# Nanobody design review: a Bacteroidota arsenate reductase

A helical glutamate, with two more glutamates close by, marks the chosen site on this Bacteroidota arsenate reductase (glutaredoxin type). Around it lie hydrophobic side chains, short strands and the N-terminus.

Target sequence: MMIQILHNNRCSKSRCALQYLENEHIAHQVIPYLENPLNKEELRELINKLGITPEALVRKNEAVYKEHYQDKTFSDEEWISILTENPILIERPIVIKGNKAVIGRPLETVVELLKA

Starting nanobody (VHH): QVQLQESGGGLVQPGGSLRLSCAASGLTSSIKSMGWFRQAPGKEREFVAMIFVENGATDYADSVKGRFTISRDNGKNTVYLQMDSLKPEDTAVYYCAATLYYILLYRNPGGYASWGQGTQVTVSS

Backbone model:
Amino acid sequence: MMIQILHNNRCSKSRCALQYLENEHIAHQVIPYLENPLNKEELRELINKLGITPEALVRKNEAVYKEHYQDKTFSDEEWISILTENPILIERPIVIKGNKAVIGRPLETVVELLKA
Amino acid sequence: QVQLQESGGGLVQPGGSLRLSCAASGLTSSIKSMGWFRQAPGKEREFVAMIFVENGATDYADSVKGRFTISRDNGKNTVYLQMDSLKPEDTAVYYCAATLYYILLYRNPGGYASWGQGTQVTVSS
Repeated sequence: MMIQILHNNRCSKSRCALQYLENEHIAHQVIPYLENPLNKEELRELINKLGITPEALVRKNEAVYKEHYQDKTFSDEEWISILTENPILIERPIVIKGNKAVIGRPLETVVELLKA
Repeated sequence: QVQLQESGGGLVQPGGSLRLSCAASGLTSSIKSMGWFRQAPGKEREFVAMIFVENGATDYADSVKGRFTISRDNGKNTVYLQMDSLKPEDTAVYYCAATLYYILLYRNPGGYASWGQGTQVTVSS
């Protein structure tokens, strides 16, 4: 089974999760989602694997969130569109194993996913 | 900037075997994965098998697991699909696909920009 990680190399938590995969010799793919953004179908599937709402995936400390989306209410489909158009808003890292995924914060969530 | 050419299709009886080849040219050093999709008449293109260049990992559609084997020739940028125990439902045009980036939904054909022209496989008594 191929493990996938949505990775941002400028993020320490993302680097930590990637290093864990490498140190454990776990075969994986690195998805550079900022350079090669997810489309809506991919994002819906990711959110389904995570088992969360689209809003829960949003990084609320980003300038684009504060300038355009803070203190507003959106539907799940509207959030999916917003995340598709603004990939920096997607929380990272995300590690995917088959039909399940976790946000790798803290790293223990990744360890638990890979042992299940 | 990657060109793909399939070969090896043909007519075979149920239970028979075929080996498909896909030769890559162009920016082959940038290929991250190569694999196979198939399309039967009136159906959508569906995933068959994938090999990931960096680590040699493979994945297969459930319908072909245990019967088909994907492999890669490192020296020639060629991917093979060994198809054993062929069934009439395996009848389709088989397409080679490649990507220069890893895609989340690598089983979905919509994320691929590099395709071969296809090779017909027909399994009939």

All structures were computed, and computation rather than measurement decided whether a mutation helped, hurt or left binding unchanged. Numbering is sequential along each chain, with no antibody scheme. Each step mutated the parent, the best nanobody up to that point.

## 1. F52->L

F52 in CDR2 lay against the target's M2 and Q29. With leucine there, binding was predicted to be much better, and the variant became the parent.

L52 kept both contacts. The binder's M50 reached target M2, N55 hydrogen-bonded to the target's H28 backbone, and Y102 moved from target Q29 to P32, although N108 lost its bond to target E41. The smaller side chain probably let CDR2 settle closer.

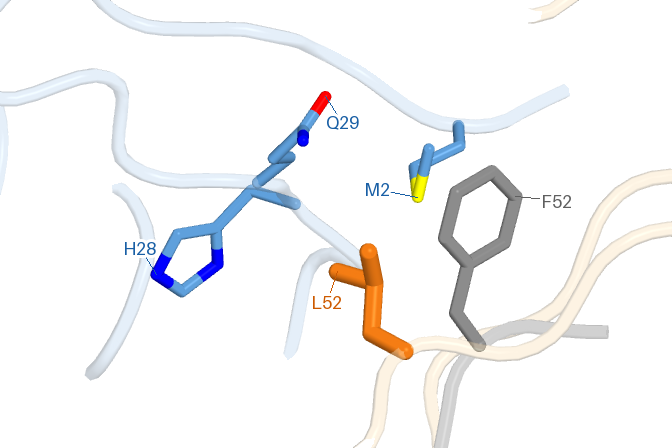
F52->L beside target M2, H28 and Q29, with the old side chain gray, the new one orange and target residues blue. In every panel, a dashed line is a polar contact in that particular model; some don't hold up in repeat predictions, and the text doesn't count them.

## 2. L104->D

L104 in CDR3 touched the target's I31, E42 and I96, and its backbone bonded to Q4 and E42. The modelled aspartate complex bound far less tightly than the parent's.

No reliable pose emerged. A carboxylate probably suited neither the hydrophobic patch nor the neighbouring acid.

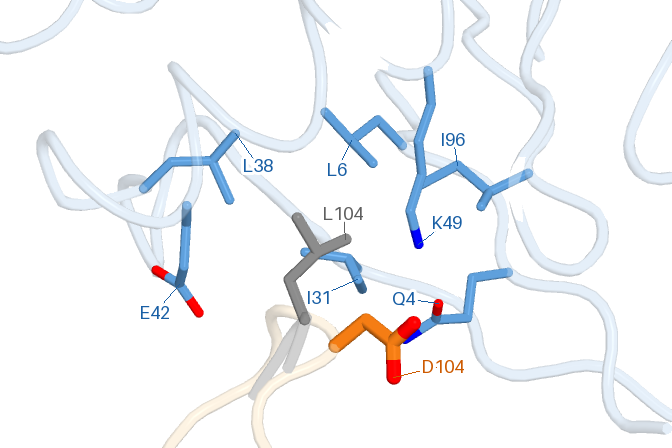
L104->D, laid onto the parent's pose, among target I31, L38, E42 and I96.

## 3. Y106->H

Y106 in CDR3 rested on the target's M2 and Q4. The computed outcome for histidine was strongly negative for binding.

The variant could not be placed with confidence. The smaller, more polar ring may have covered this surface poorly.

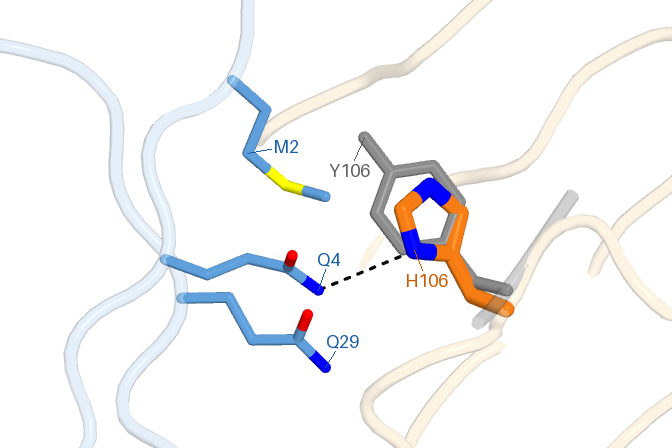
Y106->H near target M2, Q4 and Q29.

## 4. L105->K

L105 in CDR3 lay across the target's E41, E42 and E45. Versus the parent, the lysine variant was predicted to be much the weaker binder.

K105 formed salt bridges with E41 and E45, but neighbouring L104 lost target I31, I96 and its backbone bond to E42. Exposed charge pairs apparently could not repay that lost packing.

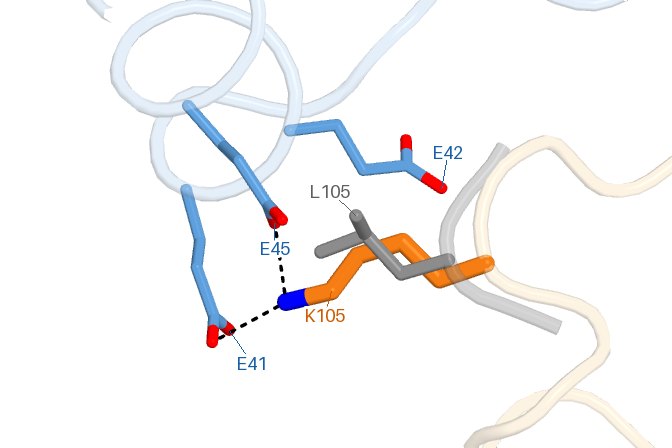
L105->K against target E41, E42 and E45.

## 5. L104->Y

L104 still sat against the target's I31, E42 and I96. Following the change to tyrosine, the modelled complex was about equally stable, so leucine stayed.

Y104 also reached target L38 and L46 and hydrogen-bonded to K49, while the backbone bond to E42 passed to the binder's L105. The patch evidently had room for a ring, but the extra contacts brought no net gain.

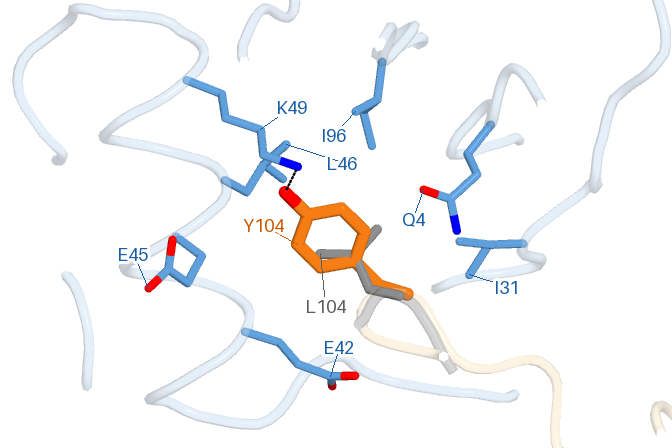
Y104 and the original leucine among target I31, E42, L46, K49 and I96.

## 6. I103->T

I103 in CDR3 only grazed the target's Q4, Q29 and E42. With threonine, binding was expected to be better, and the mutation was kept.

T103 hydrogen-bonded to E42 and took over L104's backbone bond to Q4, while the binder's Y102 gained target I31. Threonine likely kept isoleucine's branched shape while giving the carboxylate a partner.

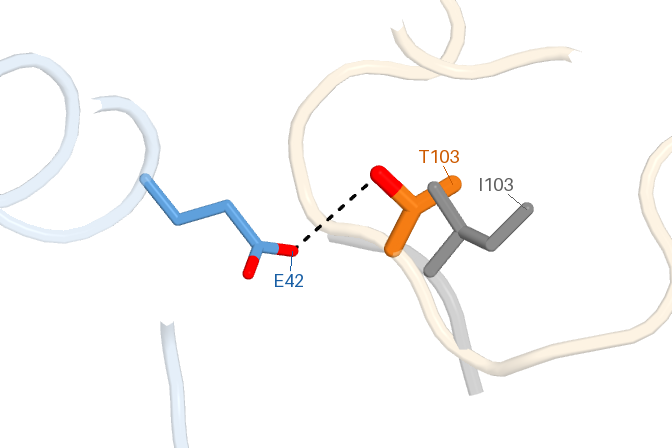
I103->T beside target E42.

## 7. N55->R + L105->T

N55 in CDR2 bonded to the target's H28 backbone, and L105 covered its glutamates. This variant was predicted to bind far less tightly than the parent.

Its pose was uncertain. Losing either the asparagine's bond or the leucine's coverage could have been responsible.

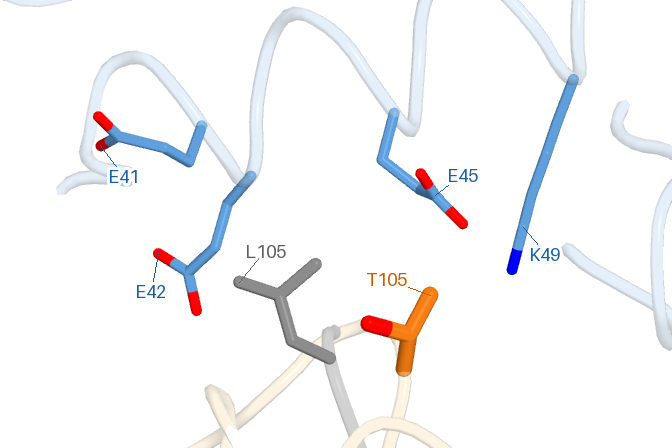
L105->T near target E41, E42, E45 and K49.

## 8. T103->E + L105->E

T103 bonded to the target's Q4 and E42, and L105 lay over E41, E42 and E45. The computed effect on binding was strongly negative.

E105 found a salt bridge with target K49 but sat near E45, while E103 sat near E42. The binder's L104 lost its backbone bond to E42. Like-charge repulsion was the probable cause, though neither mutation was tested alone.

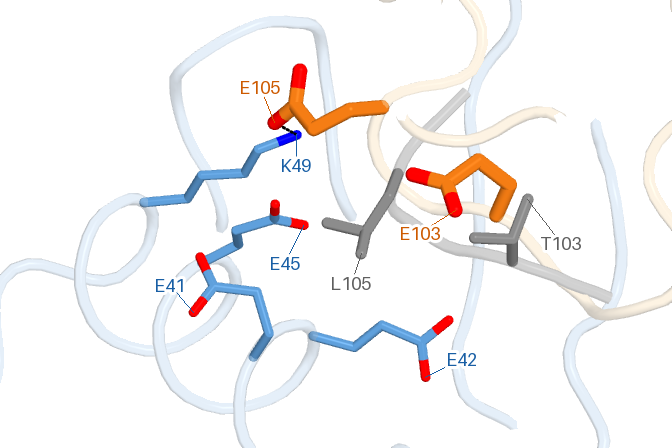
T103->E + L105->E facing target E41, E42, E45 and K49.

## 9. Y101->R + R107->S

Neither CDR3 residue made lasting contact with the target in the parent. The variant was predicted to be the stronger binder, and both mutations were carried forward.

R101 formed a salt bridge with target E42, while S107 stayed out of contact. Adding a charge pair without sacrificing packing plausibly helped, but serine's share was unknown.

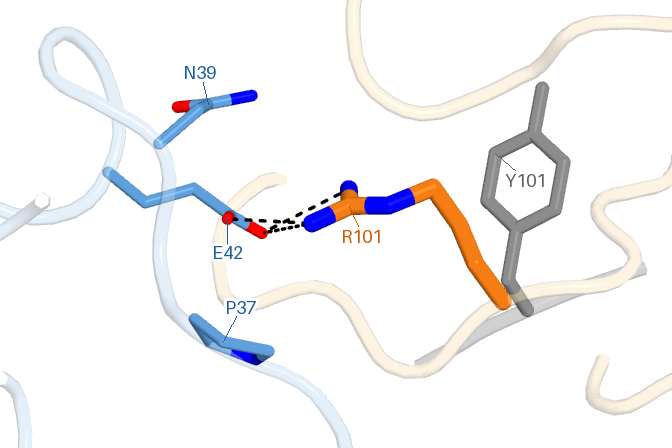
Y101->R near target P37, N39 and E42.

## 10. L52->V + Y102->R + L104->F

L52 touched the target's M2 and Q29, Y102 its I31, P32 and N36, and L104 its hydrophobic patch. After these mutations, the modelled complex was far less stable.

V52 kept its partners. F104 touched more of the patch but lacked the backbone bond to E42, and R102 abandoned tyrosine's contacts for target Q29 and the V30 backbone. Since position 104 had tolerated a ring, R102 was a plausible but unproven culprit.

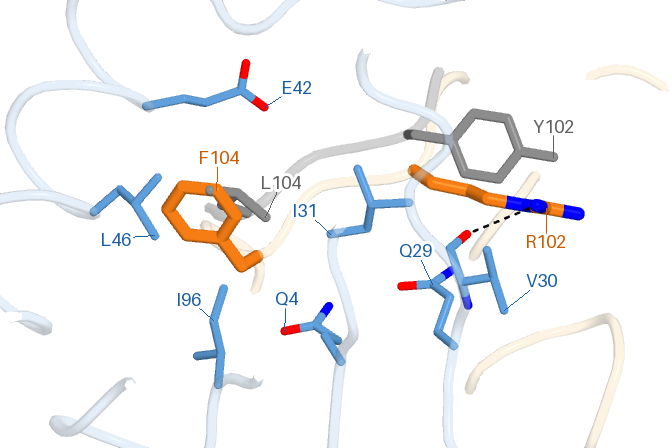
L104->F + Y102->R among target Q29, V30, I31, E42, L46 and I96.

## 11. T103->K + L104->E + Y106->L

T103 bonded to the target's Q4 and E42, L104 filled its hydrophobic patch, and Y106 met its M2 and Q4. With these replacements, binding was expected to be much poorer.

No dependable pose was found. An acid at 104 echoed step 2, although the other mutations may have contributed.

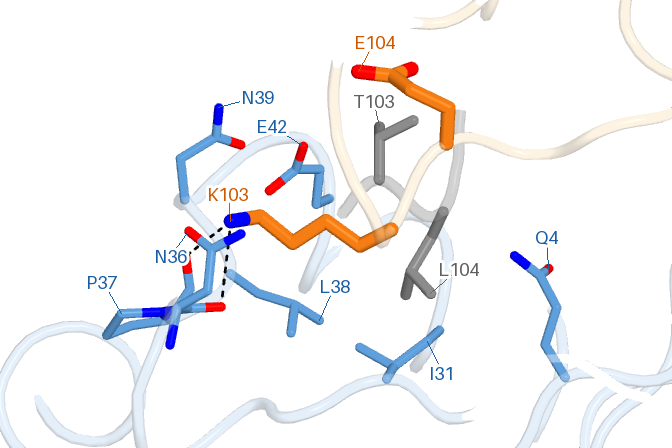
L104->E + T103->K near target Q4, I31, L38 and E42.

## 12. L52->H

L52 lay against the target's M2 and Q29. The modelled histidine complex bound much less tightly than the parent's.

H52 hydrogen-bonded to Q29 but lost M2. That bond, and new ones from binder R101 and Y102 to target P37 and N36, apparently could not replace nonpolar contact with the methionine.

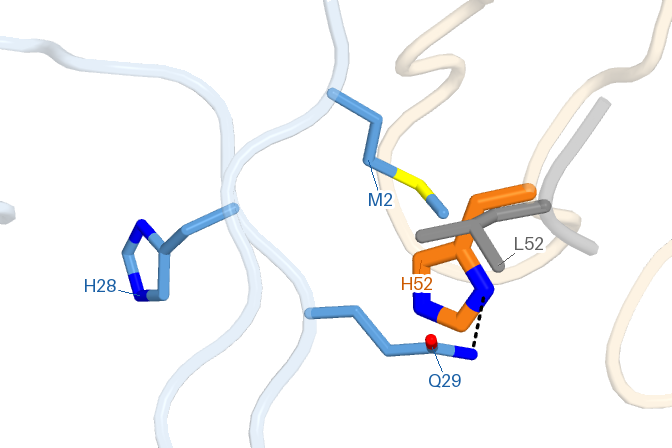
L52->H beside target M2, H28 and Q29.

## 13. V53->P + L104->I + G111->S

V53 in CDR2 and G111 in CDR3 had no persistent target contacts, while L104 touched the target's I31, L38, E42 and I96. The computed outcome was positive for binding, and this variant became the parent.

I104 traded I31 and L38 for L46 and kept the backbone bond to E42, while the binder's D59 reached target M2. P53 and S111 remained out of contact but may have stiffened their loops. No single mutation could be credited.

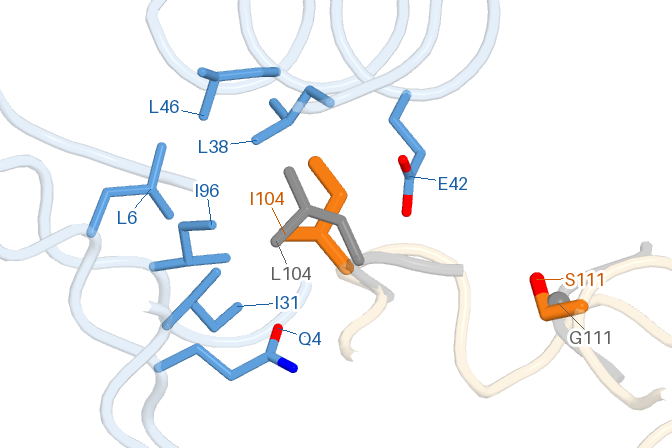
L104->I + G111->S, with target I31, L38, E42, L46 and I96.

## 14. N55->A + L105->V

N55 still bonded to the target's H28 backbone, and L105 spanned its E41, E42 and E45. Versus the parent, the variant was predicted to be the weaker binder.

A55 lost the bond and merely brushed target A27 and H28, and V105 no longer reached E41. Both side chains were probably too short, though their effects could not be separated.

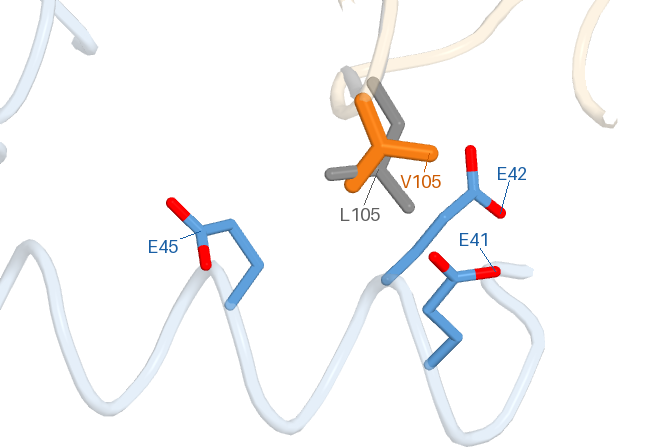
L105->V against target E41, E42 and E45.

## 15. Y102->I + Y106->V

Y102 covered the target's I31, P32 and N36, and Y106 its M2 and Q4. Following these mutations, the computed complex was less stable.

I102 touched only Q29 and I31, and V106 only M2. The binder's I104 gained target I31 but lost its bond to E42, and D59 left target M2. The broad rings probably covered surface that smaller residues could not.

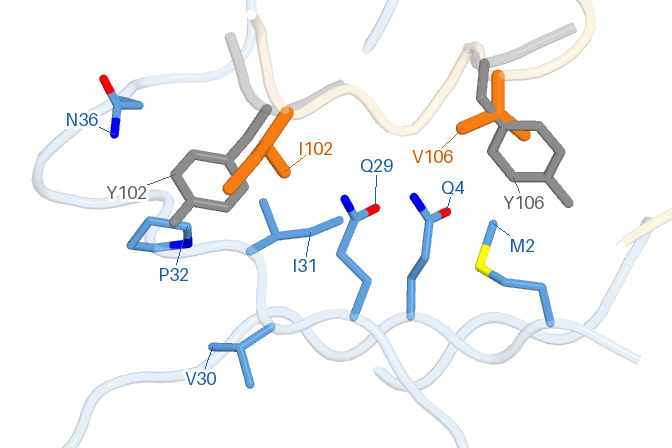
Y102->I + Y106->V near target M2, Q4, Q29, I31, P32 and N36.

## 16. L52->F + I104->L + G110->S

L52 touched the target's M2 and Q29, I104 touched its E42, L46 and I96, and G110 in CDR3 made no stable contact. With these mutations, binding was predicted to be much poorer.

F52 and L104 kept those partners, L104 added target L38, and S110 stayed out of contact, so contacts did not explain the drop. Reversing step 1 was a likely contributor.

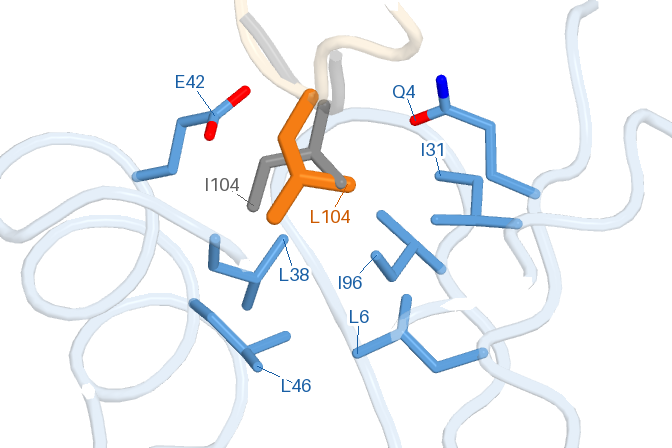
I104->L among target I31, L38, E42, L46 and I96.

## The best design

Step 13 gave the best design, with a confidently modelled interface and far better predicted binding than the start. It carried F52->L + V53->P + Y101->R + I103->T + L104->I + R107->S + G111->S.

Final sequence: QVQLQESGGGLVQPGGSLRLSCAASGLTSSIKSMGWFRQAPGKEREFVAMILPENGATDYADSVKGRFTISRDNGKNTVYLQMDSLKPEDTAVYYCAATLRYTILYSNPGSYASWGQGTQVTVSS

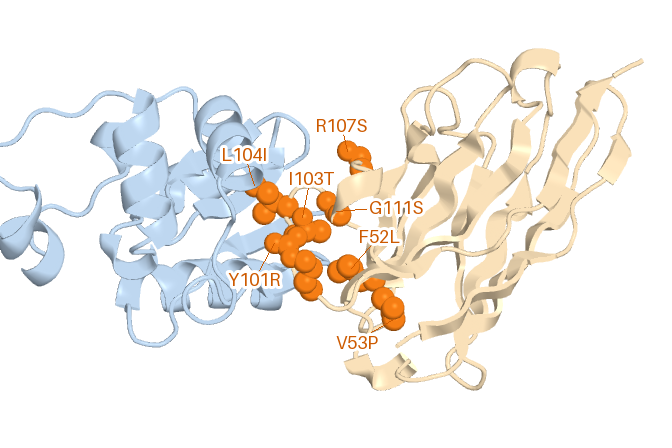
The final complex, with the target pale blue, the nanobody pale orange and side chains that differ from the start as orange spheres.

## What this target wants

The predictions favored a hydrophobic residue at binder position 104, against the target's L46 and I96, with arginine at 101 and threonine at 103 engaging target E42. They preferred leucine at 105, despite its acidic surroundings, and tyrosines at 102 and 106 spread over the target's I31 and P32, and M2 and Q4. In CDR2, they favored leucine at 52 against target M2 and asparagine at 55 for the H28 backbone. Several of these preferences rested on combined mutations.

They disfavored acids at 103 to 105, phenylalanine or histidine at 52, and replacing either tyrosine. New salt bridges and hydrogen bonds did not pay when they displaced existing packing.